# Shaping a minibinder against a lumazine-binding protein

A tryptophan on a loop is the most distinctive residue of this site, offering a broad aromatic surface for a binder to lean on. It belongs to our target, a lumazine-binding protein from Actinomycetes.

Here is the target: MAHAISETTATTVDDYDAICRVVQLCLDGEATGNADQVREAFHEDARMFGSLGGERYDVPVSELAEMVASAPADTGRYRSRILSVQQAGDAAFVTVAEEGYWGTVSFLDYLSLARIGGTWKIVNKLFAHTGGEPPDLG

And here is our starting minibinder, 92 residues long: SIAEVIREFAERLREDLGMPPEEAQRIADALARLNEAYEADGQAPSQGLAPFFFLKLYELKRRKDAPDARERLRAFVEALTRIPAFREFLDQ

The two are predicted to dock like this:
């Protein structure tokens, strides 16, 4: 098989499937409140950045996993879609749309992934709040 | 765990705001009941605010040493106790 280091539009099927599987593991973990799935999808040194309700988030995976367990995203209306996958060698970038988070909130997620020791991991999540207004809690 | 976060929050209400212990415990108990209701049926309107309350509790814990920590704690308590959905759990 041709080497998958090409910077063109092509990735190998196995890498594409593995990247999507890791991203989906993260989404499923967030949906159901499964902290272990979130920790499995992320590199241990990964962080999440974004803003919601005027509050900036800059948190390590350990804190993200606890937040997910305390407030599962899926209350009956949650859905998500992987919008794009770009890969070059051992690096990947994925965009995801999420809707119905906690019933009403929408996000667009930018996920950076790396293949480390033969395994793909999310190394950063950057999210944008795209819809559904959180309450003003001071 | 959320139970530990709620306990720490109640301690801070007493220690940092001077709240009477019985009042701080009522608020903590209401948050615990809200969490239980959310786990049972997260789609009900009164529970829909639960994740936002819990995210705020984690934020307050993260910023406990900030210079405005006391003011943020007071502002959240005032906002929380005015919200009809939360007051429903206070009155149980």
């Amino acid at each position: 098989m041709a080497h998958a280091i090409s910077e063109t539009t092509a990735t190998t099927v196995d890498d594409y499937d593995a990247i999507c599987r890791v991203v989906q593991l993260c989404l499923d973990g967030e949906a159901t409140g499964n902290a272990d799935q979130v920790r499995e999808a992320f590199h241990e040194d990964a962080r999440m950045f974004g803003s919601l309700g005027g509050e900036r988030y800059d948190v390590p995976v350990s804190e993200l996993a606890e937040m997910v367990a305390s407030a599962p995203a899926d209350t009956g209306r949650y859905r998500s879609r992987i919008l794009s996958v770009q890969q070059a060698g051992d690096a990947a970038f994925v965009t995801v749309a999420e809707e119905g988070y906690w019933g009403t909130v929408s996000f667009l997620d930018y996920l950076s992934l790396a293949r480390i020791g033969g395994t793909w991991k999310i190394v950063n999540k950057l999210f944008a709040h795209t819809g559904g207004e959180p309450p003003d809690l001071g | 765990s959320i139970a530990e976060v709620i306990r720490e929050f109640a301690e801070r209400l007493r220690e940092d705001l001077g709240m009477p212990p019985e009042e701080a415990q009522r608020i903590a108990d209401a948050l615990a009941r809200l969490n239980e209701a959310y786990e049972a049926d997260g789609q009900a309107p009164s529970q829909g605010l639960a994740p936002f309350f819990f995210l705020k509790l984690y934020e307050l814990k993260r910023r406990k040493d900030a210079p405005d920590a006391r003011e943020r704690l007071r502002a959240f308590v005032e906002a929380l106790t005015r919200i009809p959905a939360f007051r429903e759990f206070l009155d149980q």

The binder's third helix brings Pro51, Phe52 and Leu55 against that tryptophan, the target's Trp102. Its third and fourth helices gather around Leu137 in the target's tail, while binder arginines pair with the target's Glu55 and Glu63.

All structures and binding outcomes here are computed predictions, not measurements. Every mutation is in the binder, and each mutant is made from the running best and compared with it.

## 1. Positions 56 and 63

We begin with threonine in place of Lys56 and asparagine in place of Arg63. This mutant is predicted to bind worse. Lys56 rests on the target's Leu137 and hydrogen-bonds to its Gly138 backbone, while Arg63 forms a salt bridge with target Glu55. The shorter replacements may not reach, though there is no reliable pose to check. We keep the start.

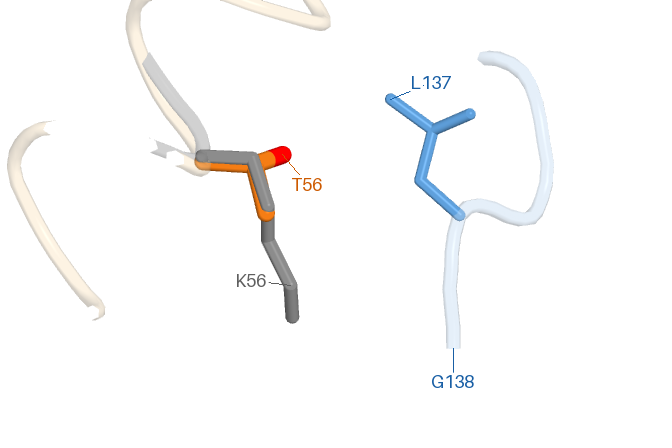
Threonine in place of Lys56, overlaid on the earlier pose, with the old side chain gray, the new one orange, and target Leu137 and Gly138 blue. The close-ups each come from a single predicted structure, whose polar contacts are dashed; the text counts only contacts that most of the models share.

## 2. Positions 43 and 76

Lysine in place of Gln43, with valine in place of Phe76, is disfavored by the calculation. Gln43 reaches from a loop to the target's Thr75 and Gly76, hydrogen-bonding to the former's backbone, and Phe76 covers target Leu137. Valine offers less hydrophobic surface, but the mutant cannot be placed confidently, so the cause stays open.

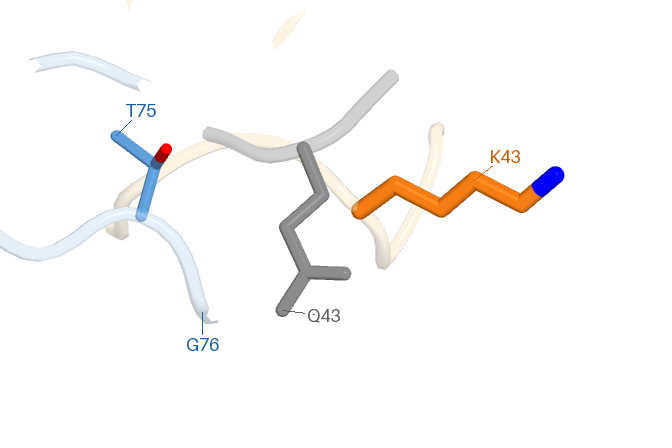
Lysine in place of Gln43, beside target Thr75 and Gly76.

## 3. Positions 42 and 49

Now take proline in place of Gly42 and aspartate in place of Leu49. The pair is predicted to bind far better. In the binder's loop, glycine only grazes the target's Thr75, whereas proline sits against it and may also stiffen the chain. Aspartate keeps leucine's contact with target Pro135, and its charge could suit the beginning of helix 3. We cannot divide the credit, and both mutations enter the running best.

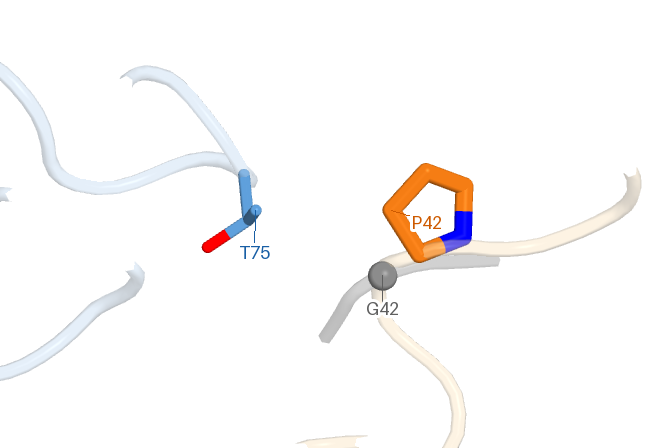
Proline in place of Gly42, next to target Thr75.

## 4. Positions 43 and 52

With glycine in place of Gln43 and tyrosine in place of Phe52, the mutant is far inferior by the score. Glycine removes the side chain lying on the target's Thr75 and Gly76. Phe52 nestles among target Trp102, Val105, Pro134 and Pro135, nonpolar surroundings that might not accept a hydroxyl. That is an inference, since no dependable pose emerges.

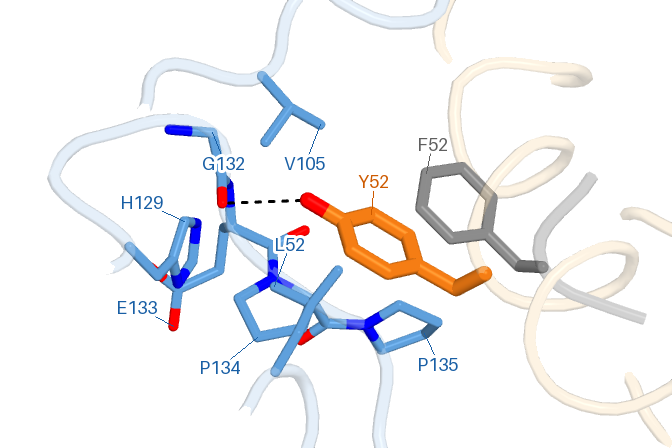
Tyrosine in place of Phe52, among target residues including Leu52, Val105, Pro134 and Pro135.

## 5. Positions 51 and 56

Leucine in place of Pro51 and isoleucine in place of Lys56 are together predicted to be very damaging. In the running best, Pro51 fits against the target's Ala71 and Trp102, where leucine may be too bulky. Isoleucine's side chain cannot reproduce lysine's hydrogen bond to target Gly138. How this mutant would sit is uncertain.

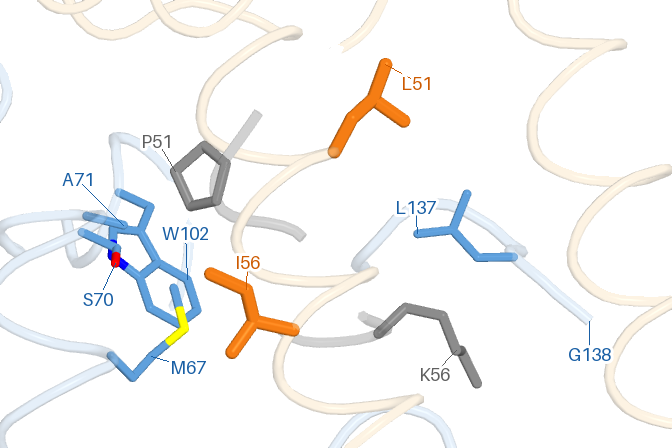
Leucine in place of Pro51 and isoleucine in place of Lys56, laid onto the earlier pose near target Ala71, Trp102, Leu137 and Gly138.

## 6. Positions 1 and 53

Next come glycine in place of Ser1 and valine in place of Phe53. The calculation favors this mutant. At the binder's tip, glycine brushes the target's Glu66, where serine has no steady contact. Valine makes less contact with target Leu137 than phenylalanine does, but the binder's Ile83 now meets that leucine. Perhaps the smaller side chain lets the tail settle differently. We carry both mutations forward.

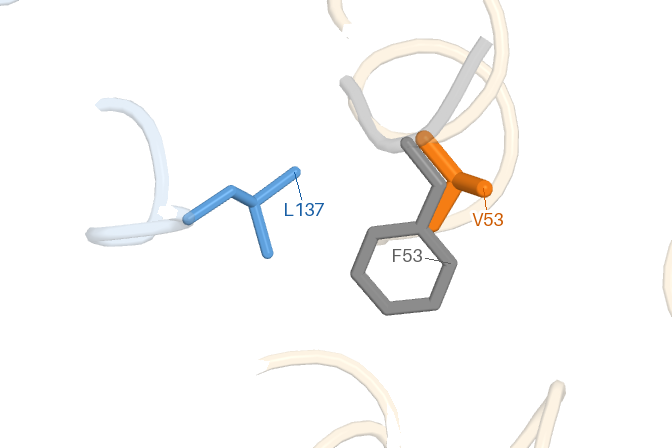
Valine in place of Phe53, beside target Leu137.

## 7. Positions 51 and 58

Put methionine in place of Pro51 and alanine in place of Tyr58, and predicted binding is far worse. Pro51 rests on the target's Trp102, while Tyr58 spreads over target Glu66 and Met67 and hydrogen-bonds to Ser70 on the same helix. Alanine offers neither ring nor hydroxyl. With no trustworthy pose, either mutation could be responsible.

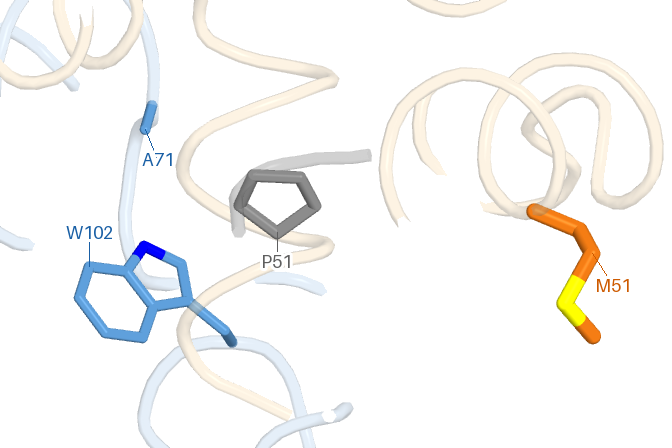
Methionine in place of Pro51, superimposed on the earlier pose with target Ala71 and Trp102.

## 8. Positions 59 and 76

This mutant has aspartate in place of Glu59 and methionine in place of Phe76. It is strongly disfavored by the calculation. Aspartate leaves a negative charge near the target's Glu55, methionine hardly reaches target Leu137, and binder Ile2 leaves target Ser70. The lost packing apparently outweighs the gains, as binder Leu55 meets target Tyr57 and binder Lys56 pairs with target Glu55.

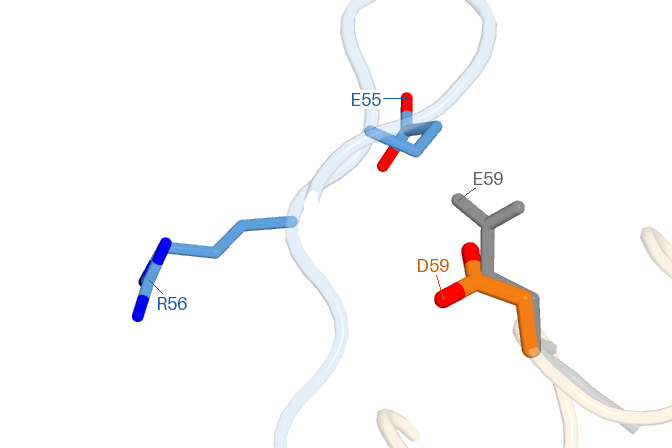
Aspartate in place of Glu59, near the target's Glu55 and Arg56.

## 9. Positions 42 and 54

Tyrosine in place of Pro42, with arginine in place of Phe54, is far inferior by the score. Position 42 shifts from the target's Thr75 to its Pro72. Arginine hydrogen-bonds to the backbone of target Ser70, which phenylalanine only skims, and binder Leu55 gains target Ala71. Yet the binder's Ile2, Tyr38 and Tyr58 lose target Ser70, Thr75 and Met67, respectively. Local gains seem to cost the wider fit.

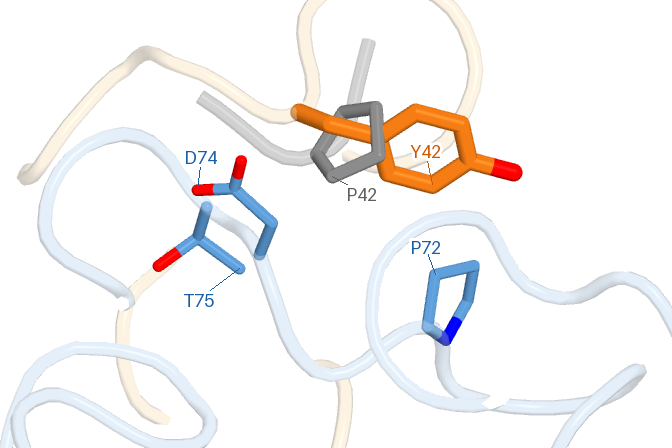
Tyrosine in place of Pro42, with target Pro72, Asp74 and Thr75.

## 10. Positions 49 and 59

What about leucine in place of Asp49 and lysine in place of Glu59? The pair is predicted to be tolerated, with little change. Lysine turns the repulsion with target Glu55 into a salt bridge, lies against target Tyr57 and hydrogen-bonds to the target's Arg56 backbone. Leucine, though, scarcely meets target Pro135. Elsewhere, binder Pro51, Phe52 and Val53 gain packing while Ile2 loses it. These effects may cancel, and the running best stands.

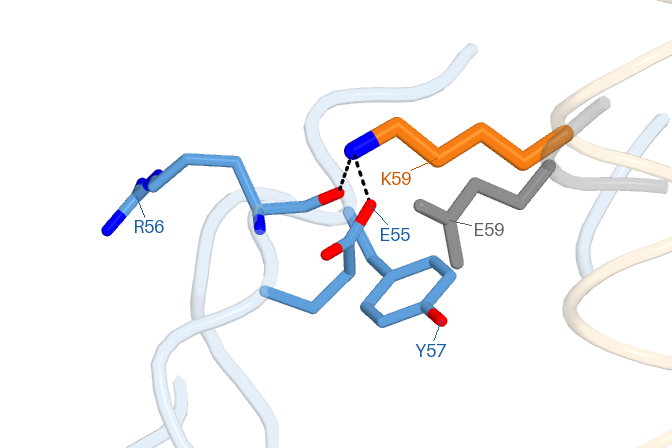
Lysine in place of Glu59, with the target's Glu55, Arg56 and Tyr57.

## 11. Positions 55 and 75

Arginine in place of Leu55 and methionine in place of Ala75 give a mutant predicted to bind far worse. Arginine retains leucine's contacts with the target's Met67 and Trp102 and hydrogen-bonds to its Tyr57. Methionine settles on target Gly138, which alanine only brushes. However, binder Ile2 and Tyr38 lose target Ser70 and Thr75, respectively. Putting a charge into a hydrophobic patch is plausibly costly too.

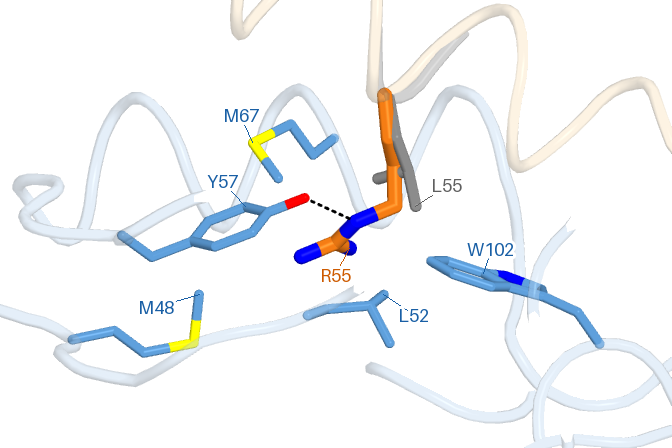
Arginine in place of Leu55, among target residues including Tyr57, Met67 and Trp102.

## 12. Positions 54 and 63

Here we have tyrosine in place of Phe54 and asparagine in place of Arg63. Together they are predicted to be highly damaging. Either ring at position 54 just grazes the target's Ser70. Asparagine gives up arginine's hydrogen bond to the target's Arg56 backbone and only skims target Glu55. These small differences do not explain so large a drop.

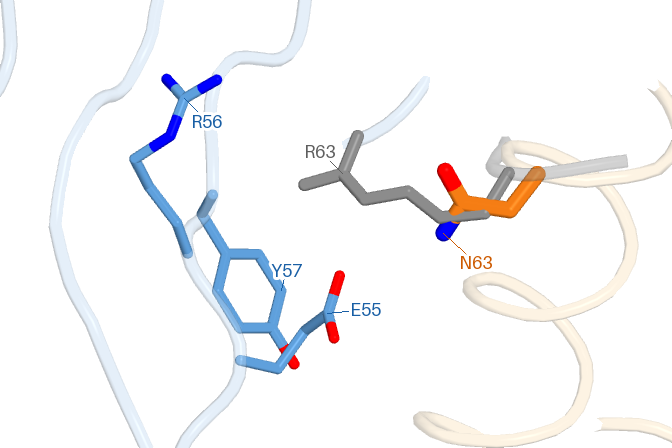
Asparagine in place of Arg63, near the target's Glu55, Arg56 and Tyr57.

## 13. Positions 63 and 75

Leucine in place of Arg63, with serine in place of Ala75, comes out about level by the score. Leucine also forfeits the bond to the target's Arg56 backbone, while serine rests more fully on target Gly138 than alanine does. That bond therefore looks dispensable, unless serine compensates. Neither mutation is kept.

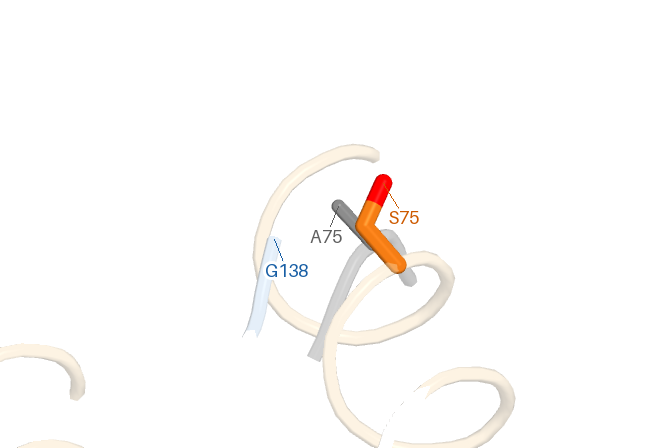
Serine in place of Ala75, beside target Gly138.

## 14. Positions 39 and 56

Now consider arginine in place of Glu39 and arginine in place of Lys56. This is predicted to be advantageous. On helix 2, Arg39 turns a glancing contact with the target's Ser70 into packing. The binder's Arg56 keeps lysine's contacts and adds a hydrogen bond to the target's Leu137 backbone, plausibly because its broad guanidinium group can span neighboring oxygens.

Nearby, binder Phe54 gains target Ala71, and binder Leu55 and Glu59 engage target Tyr57, while some packing on the target's Met67 and Glu63 is lost. Both arginines join the running best.

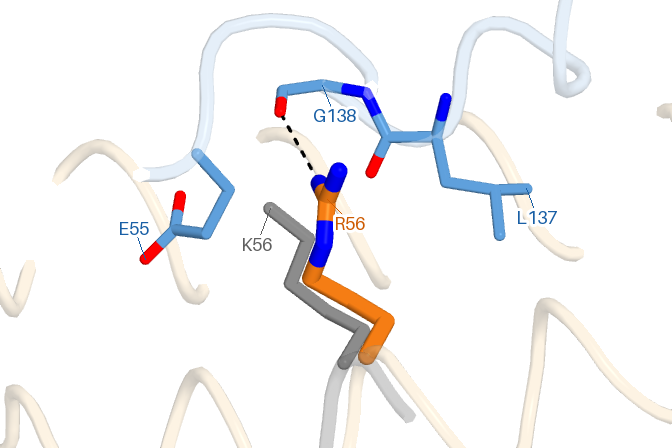
Arginine in place of Lys56, with target Glu55, Leu137 and Gly138.

## 15. Positions 42 and 56

Aspartate in place of Pro42, with isoleucine in place of Arg56, is heavily disfavored by the calculation. The proline now rests on the target's Pro72, and the arginine holds the backbone of target Leu137 and Gly138. No convincing pose is found, but a looser loop and lost hydrogen bonds could both contribute.

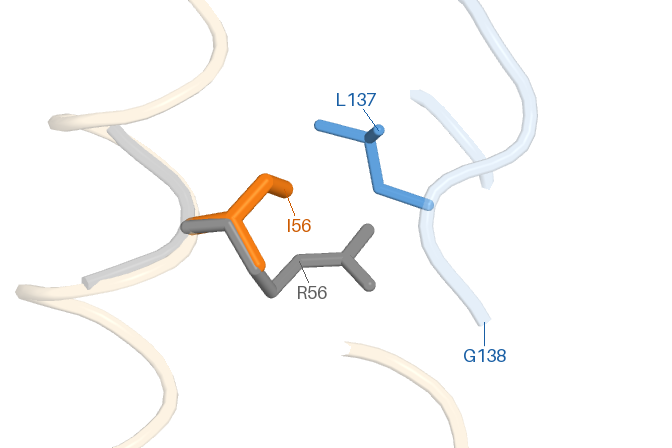
Isoleucine in place of binder Arg56, overlaid on the earlier pose beside target Leu137 and Gly138.

## 16. Positions 56 and 58

With valine in place of Arg56 and lysine in place of Tyr58, the binder is predicted to bind much worse. Valine's side chain cannot hydrogen-bond to the target's tail, and lysine lacks the ring that covers target Glu66, Met67 and Ser70. Helix 3 probably loses support in both places, although its placement is unresolved.

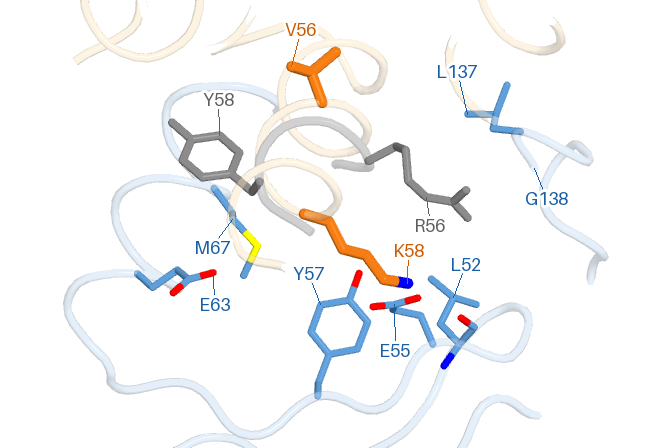
Valine in place of Arg56 and lysine in place of Tyr58, laid onto the earlier pose with target Tyr57, Met67, Leu137 and Gly138.

## 17. Positions 51 and 55

Take glycine in place of Pro51 and alanine in place of Leu55. By the score, the result is far inferior. Alanine still reaches the target's Trp102, but glycine retains only a trace of proline's contact there. Binder Tyr58 also loses its packing on target Ser70, and binder Glu59 its bond to target Tyr57. The smaller residues seem to leave this patch underfilled.

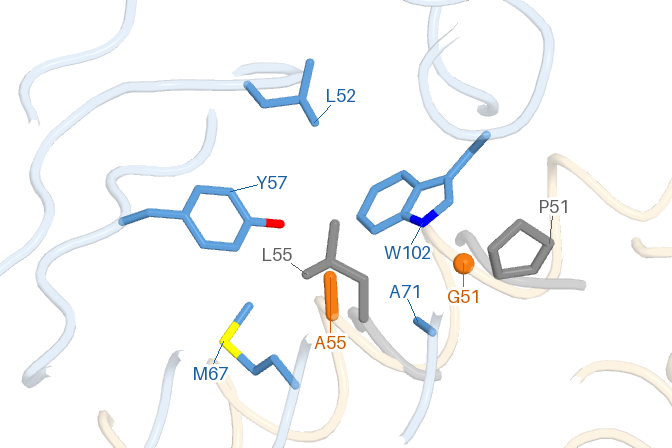
Glycine in place of Pro51 and alanine in place of Leu55, with target Tyr57, Met67, Ala71 and Trp102.

## 18. Positions 35 and 56

Histidine in place of Asn35, with lysine in place of Arg56, is predicted to be damaging. Histidine preserves asparagine's bond to the target's Ser70 backbone and adds packing there. Lysine bonds to target Gly138 but no longer to Leu137. Binder Arg39 slides from target Ser70 to Pro72, and binder Pro42 and Phe54 lose packing. This fits a preference for arginine at position 56 without isolating it.

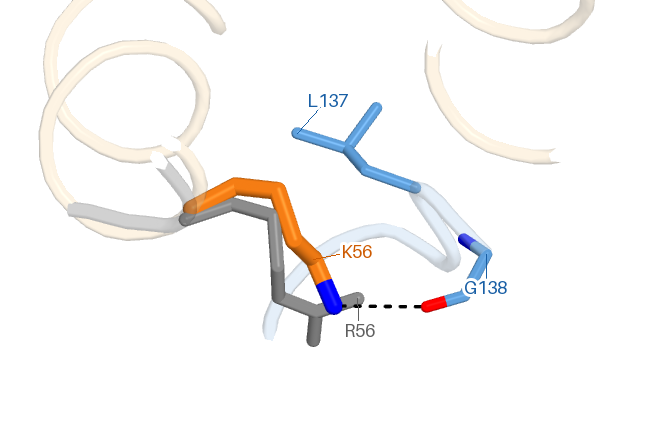
Lysine in place of binder Arg56, next to target Leu137 and Gly138.

## 19. Positions 43 and 79

This mutant carries arginine in place of Gln43 and leucine in place of Ala79. The calculation disfavors it. Arginine stays on the target's Thr75 and Gly76 and gains a salt bridge with its Asp74. Leucine, like alanine, meets target Leu137. But binder Arg56 loses its bond to target Gly138, and binder Asp49 and Phe54 leave target Pro135 and Ala71, respectively. The bulkier leucine may displace the tail.

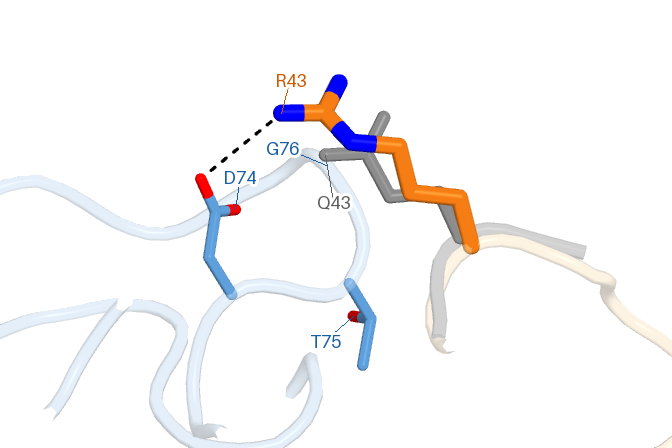
Arginine in place of Gln43, with target Asp74, Thr75 and Gly76.

## What this target wants

The best design overall is mutant 14, predicted to bind far better than the start. It carries Gly1, Arg39, Pro42, Asp49, Val53 and Arg56, and its interface is modelled with confidence.

Here is its sequence: GIAEVIREFAERLREDLGMPPEEAQRIADALARLNEAYRADPQAPSQGDAPFVFLRLYELKRRKDAPDARERLRAFVEALTRIPAFREFLDQ

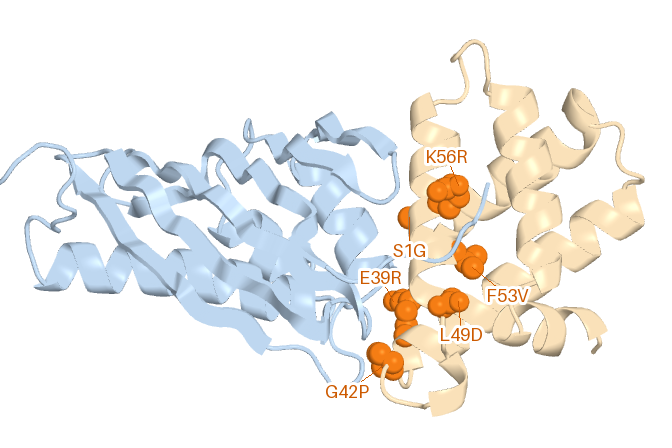
The whole final complex, with the target pale blue, the binder pale orange, and side chains that differ from the start as orange spheres.

Because the mutations come in pairs, our lessons about single positions are inferences. Around the target's Trp102, the predictions favor a snug nonpolar cluster of binder Pro51, Phe52 and Leu55. For the target's tail, they favor a long, positive hydrogen-bond donor at binder position 56, preferably arginine, with the binder's Phe76, small Ala79 and Ile83 surrounding target Leu137.

Along the target's helix, the favored design lays its aromatic Tyr58 across target Glu66, Met67 and Ser70, with binder Asn35 and Arg39 also meeting that serine. The binder's Tyr38, rigid Pro42 and polar Gln43 follow the adjoining target loop, and its Arg62 and Arg72 pair with target Glu63 and Glu55, respectively. Binder positions 49, 59, 63 and 75 accept some alternatives.

The predictions argue against short, branched side chains at binder position 56, against shrinking, enlarging or charging the cluster on the tryptophan, and against removing the binder's rings at 58 and 76. They also discourage adding a hydrogen bond or salt bridge at the expense of the packing already there.